The target was the DUF2963 domain-containing protein from Phytoplasma, possibly a single domain of it.

Target sequence: MTKKIMYKADDKTIDFIVEYNDKGQRIKEIDYKPDGKTIHYISEFNDKGQKIKEITYYPNGKTIHYISEFNDKGQMIKEIFYCIDGETIDCIEEFNDKGRIIKKIIYRYENKN

Starting nanobody binder, numbered sequentially along the chain: QVQLVESGGGLVQAGGSLRLSCAASGFTLSDYQVWWYRQAPGKEREWVAAINISGMLTWYADSVKGRFTISRDNAKNTVYLQMNSLKPEDTAVYYCNVLWRLGGGRYQHYWGQGTQVTVSA

Co-folded model of the target and the binder:
């Protein structure tokens, strides 16, 4: 497994990091915010170079905001949204091949004073 | 037309209270998690409070815990931030926001114009 760090034009600020498998195929990419220190999203790819999953973080760069899943045609099929803690699921949405929501699950939790 | 409009800011003495409103028009706010952020002059925008879609769970930044309360009134399409025991350090422009769907699997945070809160010593 090989990692490559890609820098912005200043040759100092990280733009993104790419990970490759032993066959030289991209399997993961970490994309940073303009500061080059805060993670914006992480993408995962299949052996055909297609994105299959993307994890997007809250502005703090530490807690997961939502996870997107894609089919082998590059279409989003599912999203899981998290609360600000990055651990509690708030809702799940599923999509058809035209990008329209076909299922939405909103999680209800006991009210906590 | 889709809008988020913050209101309820103003000038208040330290120890005082204000209630901010985040009113949505053109879309249903109860379908969204809502966050309050604030930005003081010369500082980065910082998270303050969050309320989940159902309204059953709330979160607060440590700096405001015990003083601020977020709530939602779905009948009024509005989220509130009750701010008690205000300190000069709470002086900022306060923004509410939601994660807005752009289409094609893309999202961005949609912000209101903000409301100024000024707390005098």
């Amino acid at each position: 497994m090989t990692k490559k760090i890609m820098y912005k034009a200043d040759d100092k600020t990280i733009d993104f990091i790419v990970e490759y498998n032993d066959k030289g195929q991209r399997i993961k990419e970490i994309d940073y915010k303009p500061d080059g220190k805060t993670i914006h999203y992480i993408s995962e790819f299949n052996d055909k170079g297609q994105k299959i999953k993307e994890i997007t973080y809250y502005p703090n760069g530490k807690t997961i905001h939502y996870i997107s899943e894609f089919n082998d045609k590059g279409q989003m099929i599912k999203e899981i949204f998290y609360c600000i803690d990055g651990e509690t699921i708030d809702c799940i949405e599923e999509f058809n091949d035209k990008g329209r929501i076909i299922k939405k699950i909103i999680y209800r939790y006991e009210n906590k004073n | 037309q889709v809008q988020l409009v913050e209101s309820g800011g103003g000038l208040v003495q330290a120890g005082g209270s204000l209630r901010l409103s985040c009113a949505a028009s053109g879309f249903t706010l109860s379908d969204y998690q809502v966050w309050w952020y604030r930005q003081a002059p010369g500082k980065e925008r910082e998270w303050v409070a969050a309320i989940n879609i159902s309204g059953m769970l709330t979160w607060y930044a440590d700096s405001v815990k015990g003083r601020f309360t977020i709530s939602r009134d779905n009948a009024k399409n509005t989220v509130y931030l009750q701010m008690n025991s205000l300190k000069p350090e709470d002086t900022a422009v306060y923004y509410c926001n939601v994660l807005w769907r752009l289409g094609g699997g893309r999202y961005q945070h949609y912000w209101g114009q903000g409301t100024q809160v000024t707390v005098s010593a």

All structures and effects described here are computed predictions that have not been checked by experiment.

## Step 1: Ala50Gly

The CDR2 substitution Ala50Gly left predicted binding essentially unchanged. The alanine methyl group had rested against target Ile84, whereas glycine made no lasting contact; elsewhere, binder His109 came to lie against target Pro59. The methyl group appeared dispensable, and the starting design remained the reference, the best design so far against which each step was judged.

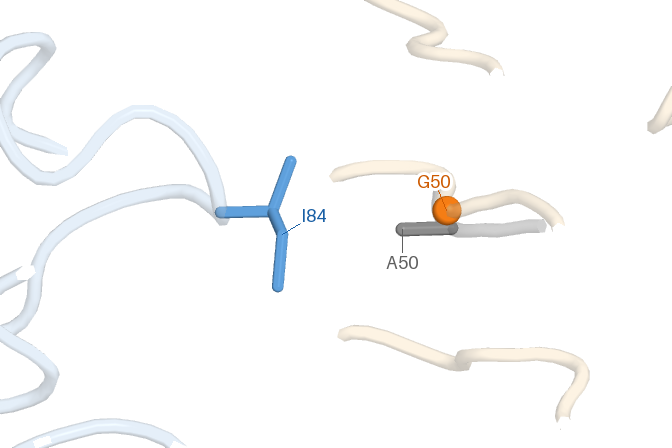
Ala50Gly beside target Ile84, with the old side chain in gray, the new in orange and the target in blue. Only one of the repeated predictions is pictured each time, with dashes for its possible hydrogen bonds; the text counts only contacts that most of the models share.

## Step 2: Ile53Arg

Ile53Arg, in CDR2, was predicted to impair binding and was not kept. Isoleucine had packed against target Asp90, Cys91 and Ile106 while its backbone hydrogen-bonded to Asp90. Arginine formed a salt bridge with Asp90 but gave up the backbone bond and the Ile106 contact. Charge pairing apparently could not make up for the poorer fit of a long side chain.

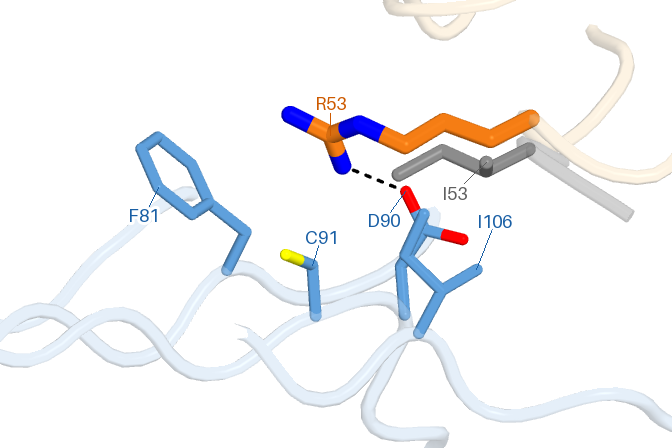
Ile53Arg with target Phe81, Asp90, Cys91 and Ile106.

## Step 3: Leu57Ile and Arg101Ile

Combining Leu57Ile in CDR2 with Arg101Ile in CDR3 severely impaired predicted binding, and the reference stood. Leu57 had touched target Tyr109, while Arg101 had formed salt bridges with target Glu79 and Glu93 and lain against Phe95. The variant could not be placed reliably on the target. Removing a positive charge from an acidic patch was a plausible cause, but the effects of the substitutions could not be separated.

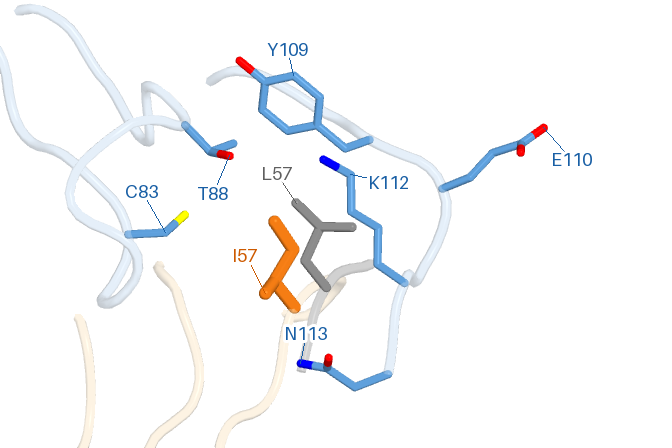
Leu57Ile among target residues including Cys83, Thr88 and Tyr109.

## Step 4: Gln33Val and Ala50Trp

Gln33Val in CDR1 and Ala50Trp in CDR2 were together predicted to impair binding greatly, and both were dropped. Gln33 had hydrogen-bonded to target Tyr58 and to the backbone of Tyr82 and Ile84, the residue that binder Ala50 also touched. No dependable complex emerged. The loss of the amide, crowding by tryptophan, or both could have been responsible.

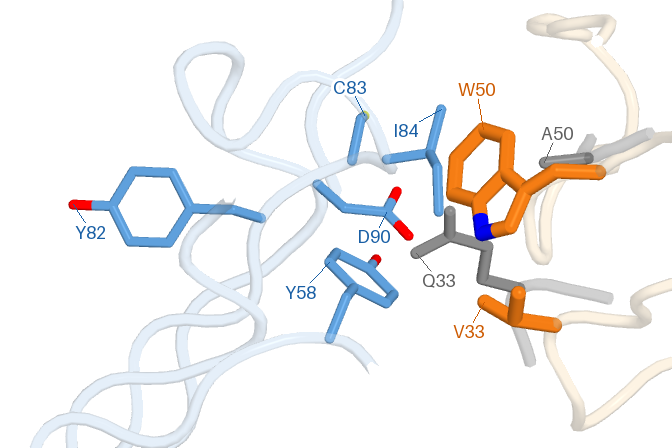
Gln33Val and Ala50Trp near target Tyr58, Tyr82 and Ile84.

## Step 5: Tyr107Arg

With Tyr107Arg in CDR3, predicted binding stayed about level, so the reference was retained. Tyrosine had packed against target Tyr66, Glu79 and Phe81 and hydrogen-bonded to Glu79. Arginine kept the aromatic neighbours and formed salt bridges with target Glu79 and Glu93. Binder Arg106 also paired with target Glu54, but binder Arg101 lost its bridge to Glu93, suggesting that charge pairs were redistributed without net benefit.

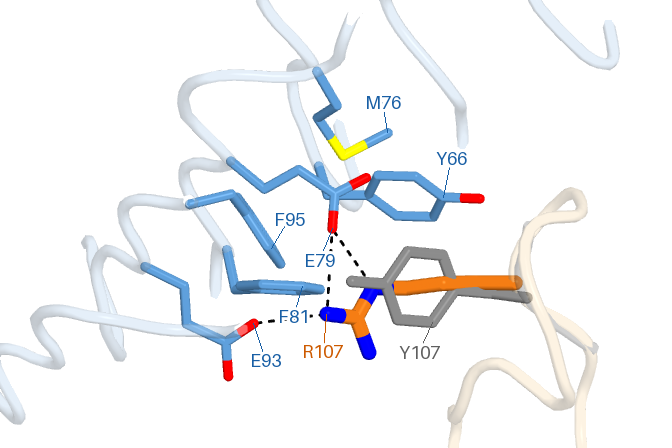
Binder Tyr107Arg facing target Tyr66, Glu79, Phe81 and Glu93.

## Step 6: Trp59Phe

Trp59Phe, in CDR2, was predicted to improve binding and gave the new reference. Phenylalanine preserved the packing of tryptophan against target Cys83 and Ile84 and extended it to Asp85. Binder Asn52 also gained a hydrogen bond to target Asp90. The smaller ring may have let CDR2 settle more closely against this target loop.

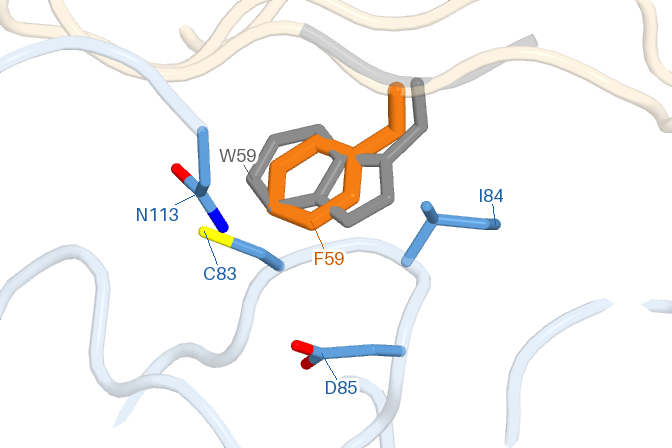
Trp59Phe with target Cys83, Ile84, Asp85 and Asn113.

## Step 7: Ser54Thr

The CDR2 substitution Ser54Thr made no appreciable difference to predicted binding and was not adopted. Serine had only grazed target Ile106, Tyr107 and Arg108, and threonine stayed in marginal contact with the first two. The added methyl group seemed to find little to pack against.

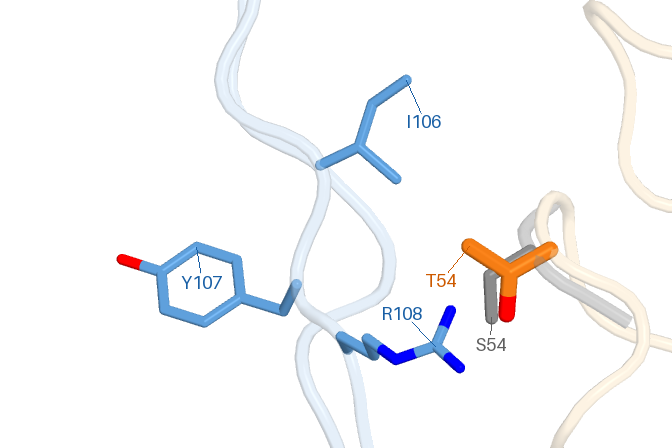
Ser54Thr beside target Ile106, Tyr107 and Arg108.

## Step 8: Gln33Ile

Predicted binding was greatly impaired by Gln33Ile in CDR1, which was discarded. In the reference, glutamine hydrogen-bonded to target Tyr58, Asp90 and the backbone of Tyr82. The variant yielded no trustworthy bound structure, but a hydrocarbon side chain cannot make such bonds, so the site probably needed a polar group.

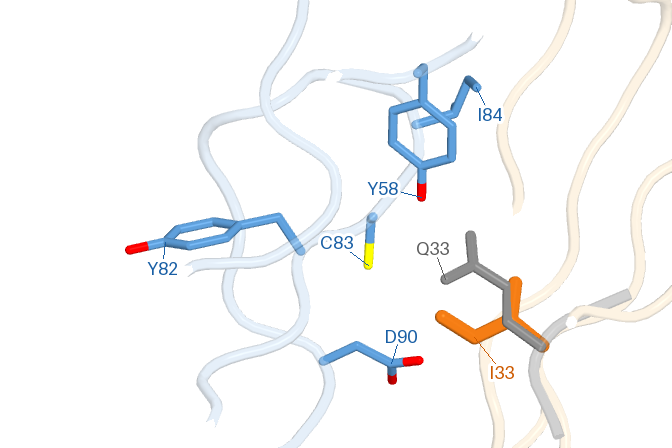
Gln33Ile near target Tyr58, Tyr82 and Asp90.

## Step 9: Met56Trp

Met56Trp, in CDR2, was predicted to be roughly neutral for binding, leaving the reference as it was. Methionine had leaned on target Tyr109, whereas tryptophan lay against Arg108 and Glu110. This loop near the end of the target chain seemed to accommodate the larger group by exchanging one packing surface for another.

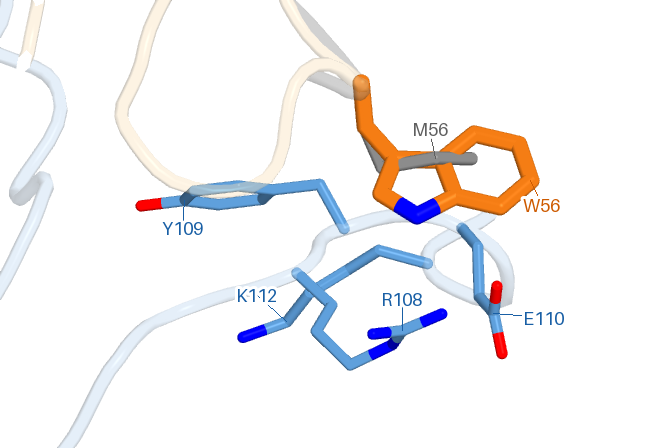
Met56Trp with target Arg108, Tyr109, Glu110 and Lys112.

## Step 10: Ile53Thr and Tyr107Pro

Made together, Ile53Thr in CDR2 and Tyr107Pro in CDR3 improved predicted binding, and both entered the reference. Threonine no longer touched target Cys91, but kept the backbone bond to Asp90 and the packing on Ile106, and its hydroxyl added a hydrogen bond to Asp90. Branched like isoleucine yet partly polar, it seemed suited to a site both acidic and hydrophobic.

Proline retained contact with target Tyr66 while giving up Glu79 and Phe81. Elsewhere, the backbone of binder Asp31 bonded to target Lys104 and binder Arg106 reached target Tyr41, although binder Gln33 lost its hydrogen bond to Asp90 and binder Arg101 its bridge to Glu93. Neither substitution was tried alone, so the gain belonged to the pair.

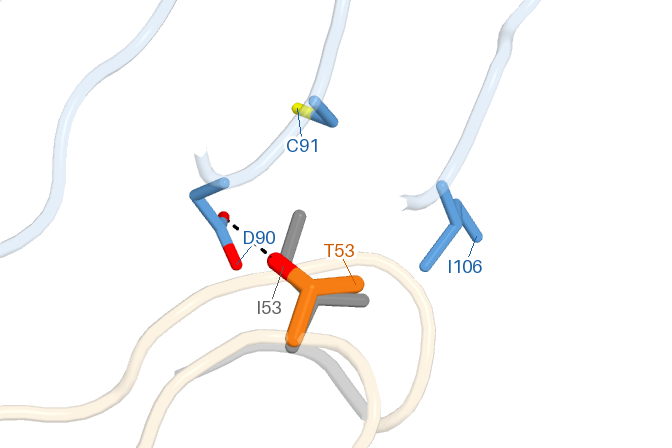
Ile53Thr beside target Asp90, Cys91 and Ile106.

## Step 11: Leu57Arg

The CDR2 substitution Leu57Arg was predicted to improve binding and was carried forward. Where leucine had met only target Tyr109, arginine also packed against Thr88 and Asn113 and hydrogen-bonded to the backbone of Asn111. The backbones of binder Met56 and Thr58 gained hydrogen bonds to target Asn113 as well. No salt bridge appeared, so arginine probably helped through its reach and hydrogen-bond donors, securing the target's C-terminal tail along CDR2.

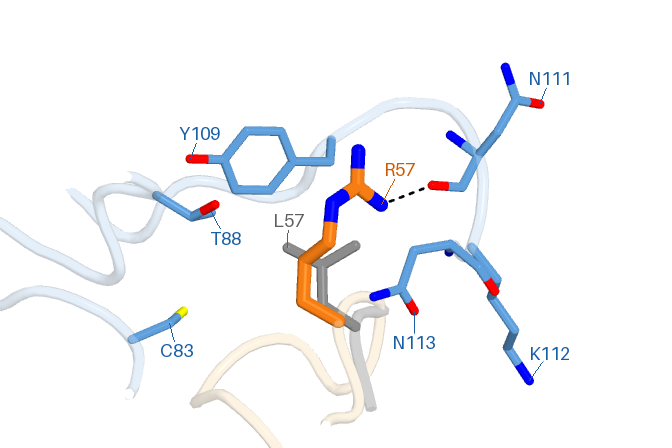
Leu57Arg with target Thr88, Tyr109, Asn111 and Asn113.

## Step 12: Phe59Val

A large impairment of predicted binding followed Phe59Val in CDR2, and phenylalanine was retained. Its ring had covered target Cys83, Ile84 and Asp85; with valine, the binding arrangement was too uncertain to interpret. A short, branched side chain presumably could not span the surface that either aromatic residue had reached.

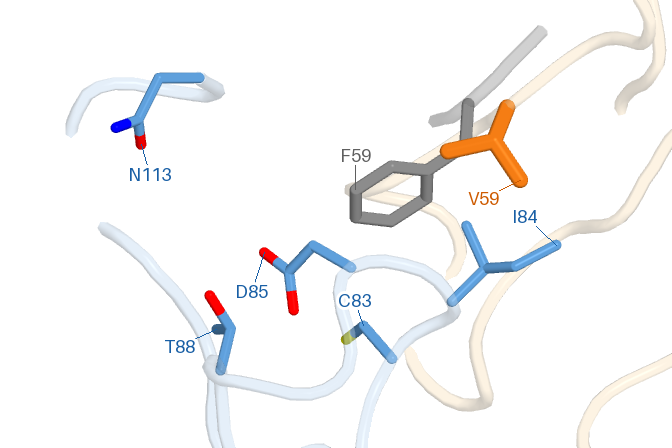
Phe59Val near target Cys83, Ile84 and Asp85.

## Step 13: Arg57Met

Arg57Met, in CDR2, impaired binding in the prediction and was set aside. Like the original leucine, methionine touched only target Tyr109, abandoning Thr88, Asn111 and Asn113. Binder Met56 also lost its contacts with target Asn111, Lys112 and Asn113. A flexible chain alone thus seemed insufficient to hold the tail without arginine's polar tip.

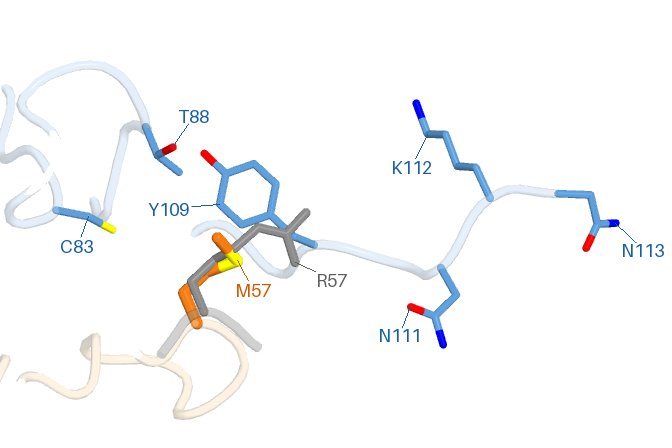
Arg57Met among target Thr88, Tyr109, Asn111 and Asn113.

## Step 14: Gly55Gln

Introducing Gly55Gln into CDR2 was predicted to impair binding sharply, so glycine stayed. Glycine had merely brushed target Lys112, glutamine found no stable partner, and binder Met56 lost contact with target Arg108. These small changes did not explain so large an effect. The loop may have required a backbone conformation that glycine adopts more easily.

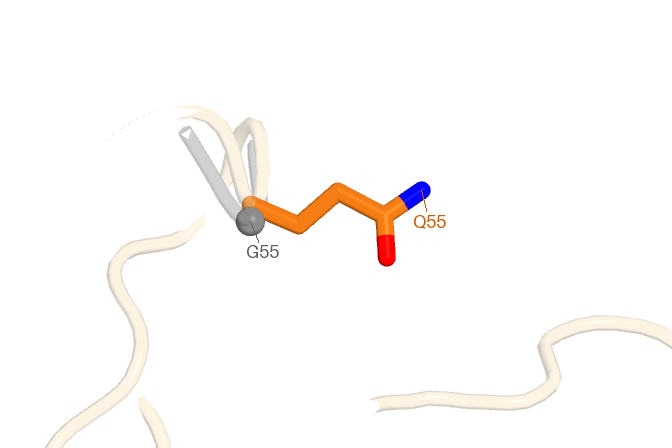
Gly55Gln, with no target residue near enough to be shown.

## Step 15: Asn52Met

Asn52Met, in CDR2, strongly impaired predicted binding and was not retained. Asparagine had packed against target Cys83 and hydrogen-bonded to Asp90; methionine touched both but lacked that bond. Binder Ser54 also lost its bond to the backbone of target Tyr107. New hydrogen bonds from binder Gln33 to target His65 and Asp90 apparently did not compensate for placing a nonpolar group against the carboxylate.

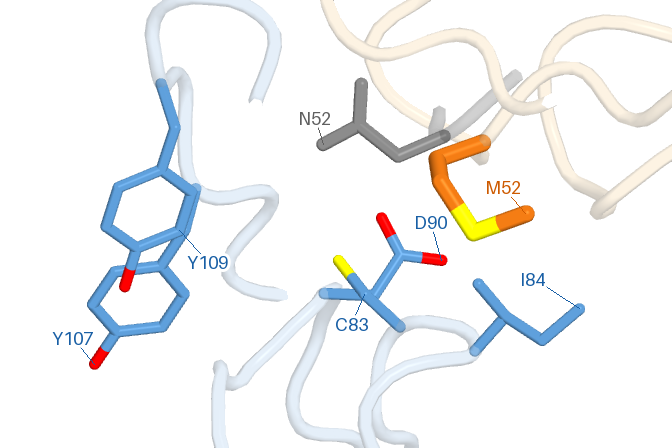
Asn52Met with target Cys83, Asp90 and Tyr107.

## Step 16: Gln33Glu

The CDR1 substitution Gln33Glu was predicted to impair binding severely, and the reference held. Glutamine had hydrogen-bonded to the backbone of target Tyr82 and rested against Asp90. Glutamate bonded to target Tyr58 instead and brought a negative charge close to Asp90. Because the side chains are nearly identical in shape, repulsion and the missing amide donor were the likely causes.

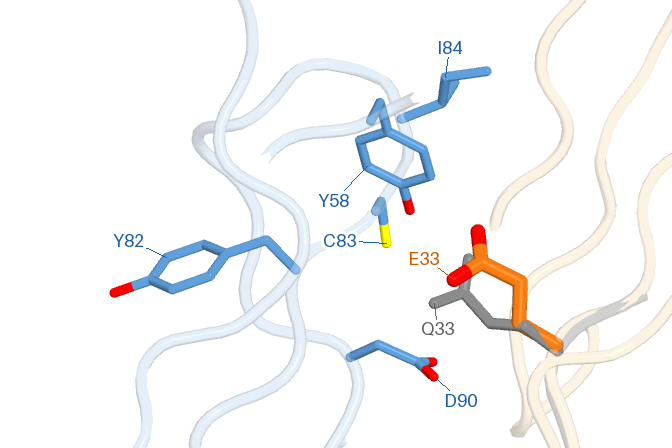
Gln33Glu facing target Tyr58, Tyr82 and Asp90.

## Step 17: Asn52Leu

With Asn52Leu in CDR2, predicted binding was heavily impaired, and asparagine was kept. No reliable complex was available to compare with asparagine's contacts at target Cys83 and Asp90. Leucine is close to asparagine in size but nonpolar like methionine, which again pointed to the hydrogen bond with Asp90 as the important feature.

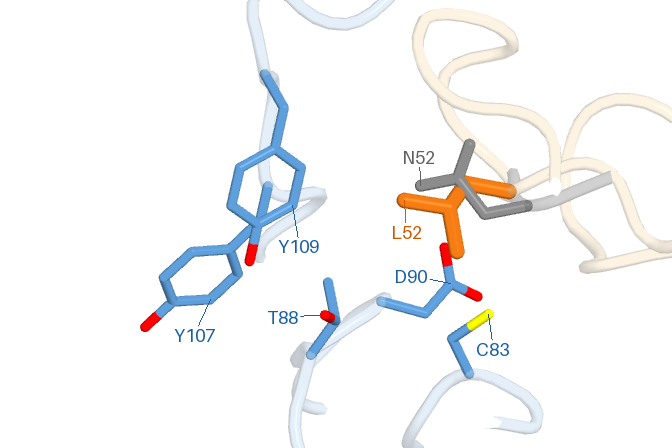
Asn52Leu near target Cys83, Thr88 and Asp90.

## Step 18: Thr53Phe

Thr53Phe, in CDR2, was predicted to impair binding greatly and was discarded. Phenylalanine kept the backbone bond to target Asp90 and packed against Phe81, Asp90 and Cys91, but the hydroxyl bond and the Ile106 contact disappeared. Binder Asp31 and Ser54 lost their bonds to target Lys104 and Tyr107, respectively. As with arginine, a large side chain seemed to fit poorly, here perhaps displacing its neighbours.

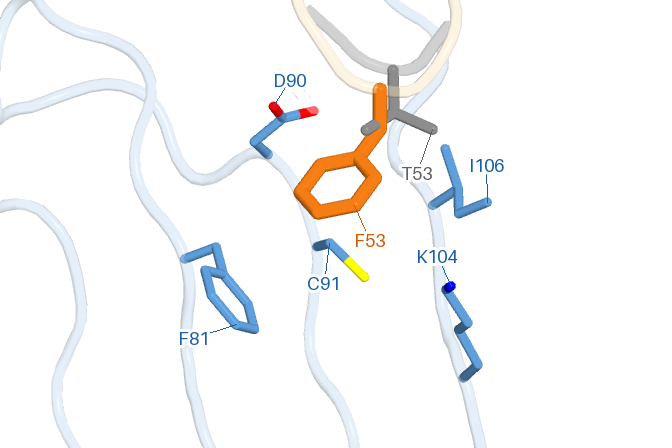
Thr53Phe with target Phe81, Asp90, Cys91, Lys104 and Ile106.

## Step 19: Asp31Gly and Phe59Met

Pairing Asp31Gly in CDR1 with Phe59Met in CDR2 severely impaired predicted binding, and neither was adopted. Glycine preserved the backbone bond to target Lys104, and methionine still touched target Cys83, Ile84 and Asp85. The losses appeared at binder Met56, which parted from target Asn111, Lys112 and Asn113. An indirect loosening of the tail was possible, but could not be assigned to either substitution.

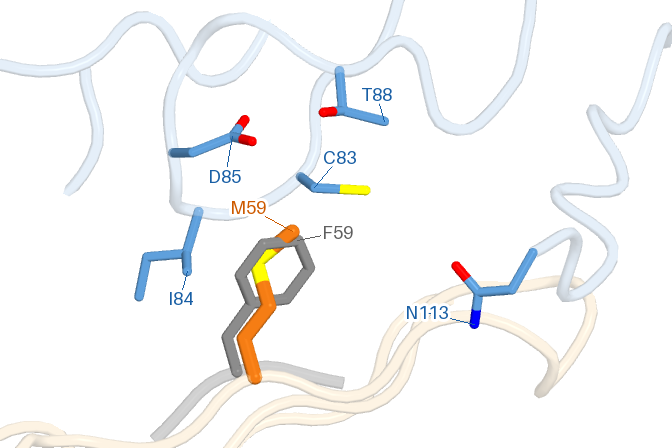
Phe59Met beside target Cys83, Ile84, Asp85 and Asn113.

## The resulting design

The best design was the reference established in step 11, carrying Ile53Thr, Leu57Arg, Trp59Phe and Tyr107Pro. It was predicted to bind far better than the starting nanobody, and its interface was modelled with confidence.

Final sequence: QVQLVESGGGLVQAGGSLRLSCAASGFTLSDYQVWWYRQAPGKEREWVAAINTSGMRTFYADSVKGRFTISRDNAKNTVYLQMNSLKPEDTAVYYCNVLWRLGGGRPQHYWGQGTQVTVSA

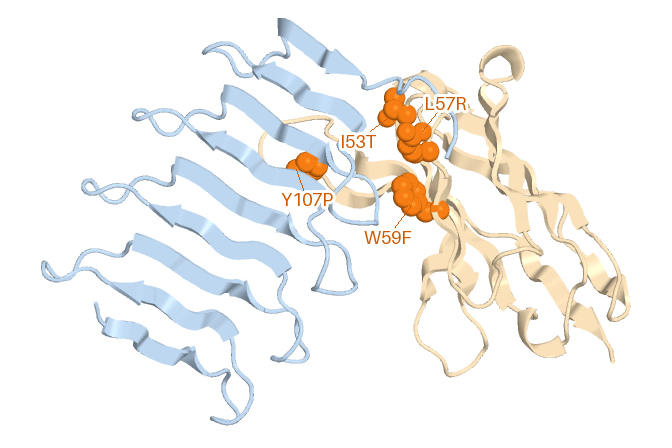
The whole final complex, with the target in pale blue, the binder in pale orange and the side chains that differ from the start as orange spheres.

## What the target asked of a binder

The predictions favored neutral hydrogen-bonding side chains around target Asp90: the amides of binder Gln33 and Asn52, and a compact residue at position 53, where threonine succeeded in company with Pro107. They also favored an aromatic ring, preferably phenylalanine, at binder position 59 against target Cys83 to Asp85, arginine at 57 to engage the target's tail, and glycine at 55.

In the rest of the modelled interface, binder Trp35, Trp47 and Leu99 supplied hydrophobic packing, although they were never varied, and binder Arg101 and Arg106 paired with target Glu79 and Glu54. Binder positions 50, 54, 56 and 107 tolerated the single substitutions tried there.

The changes to avoid in the binder, according to the predictions, were nonpolar replacements at 33 or 52, a negative charge at 33, large side chains at 53, a short aliphatic residue at 59, and giving up Gly55 or Arg57.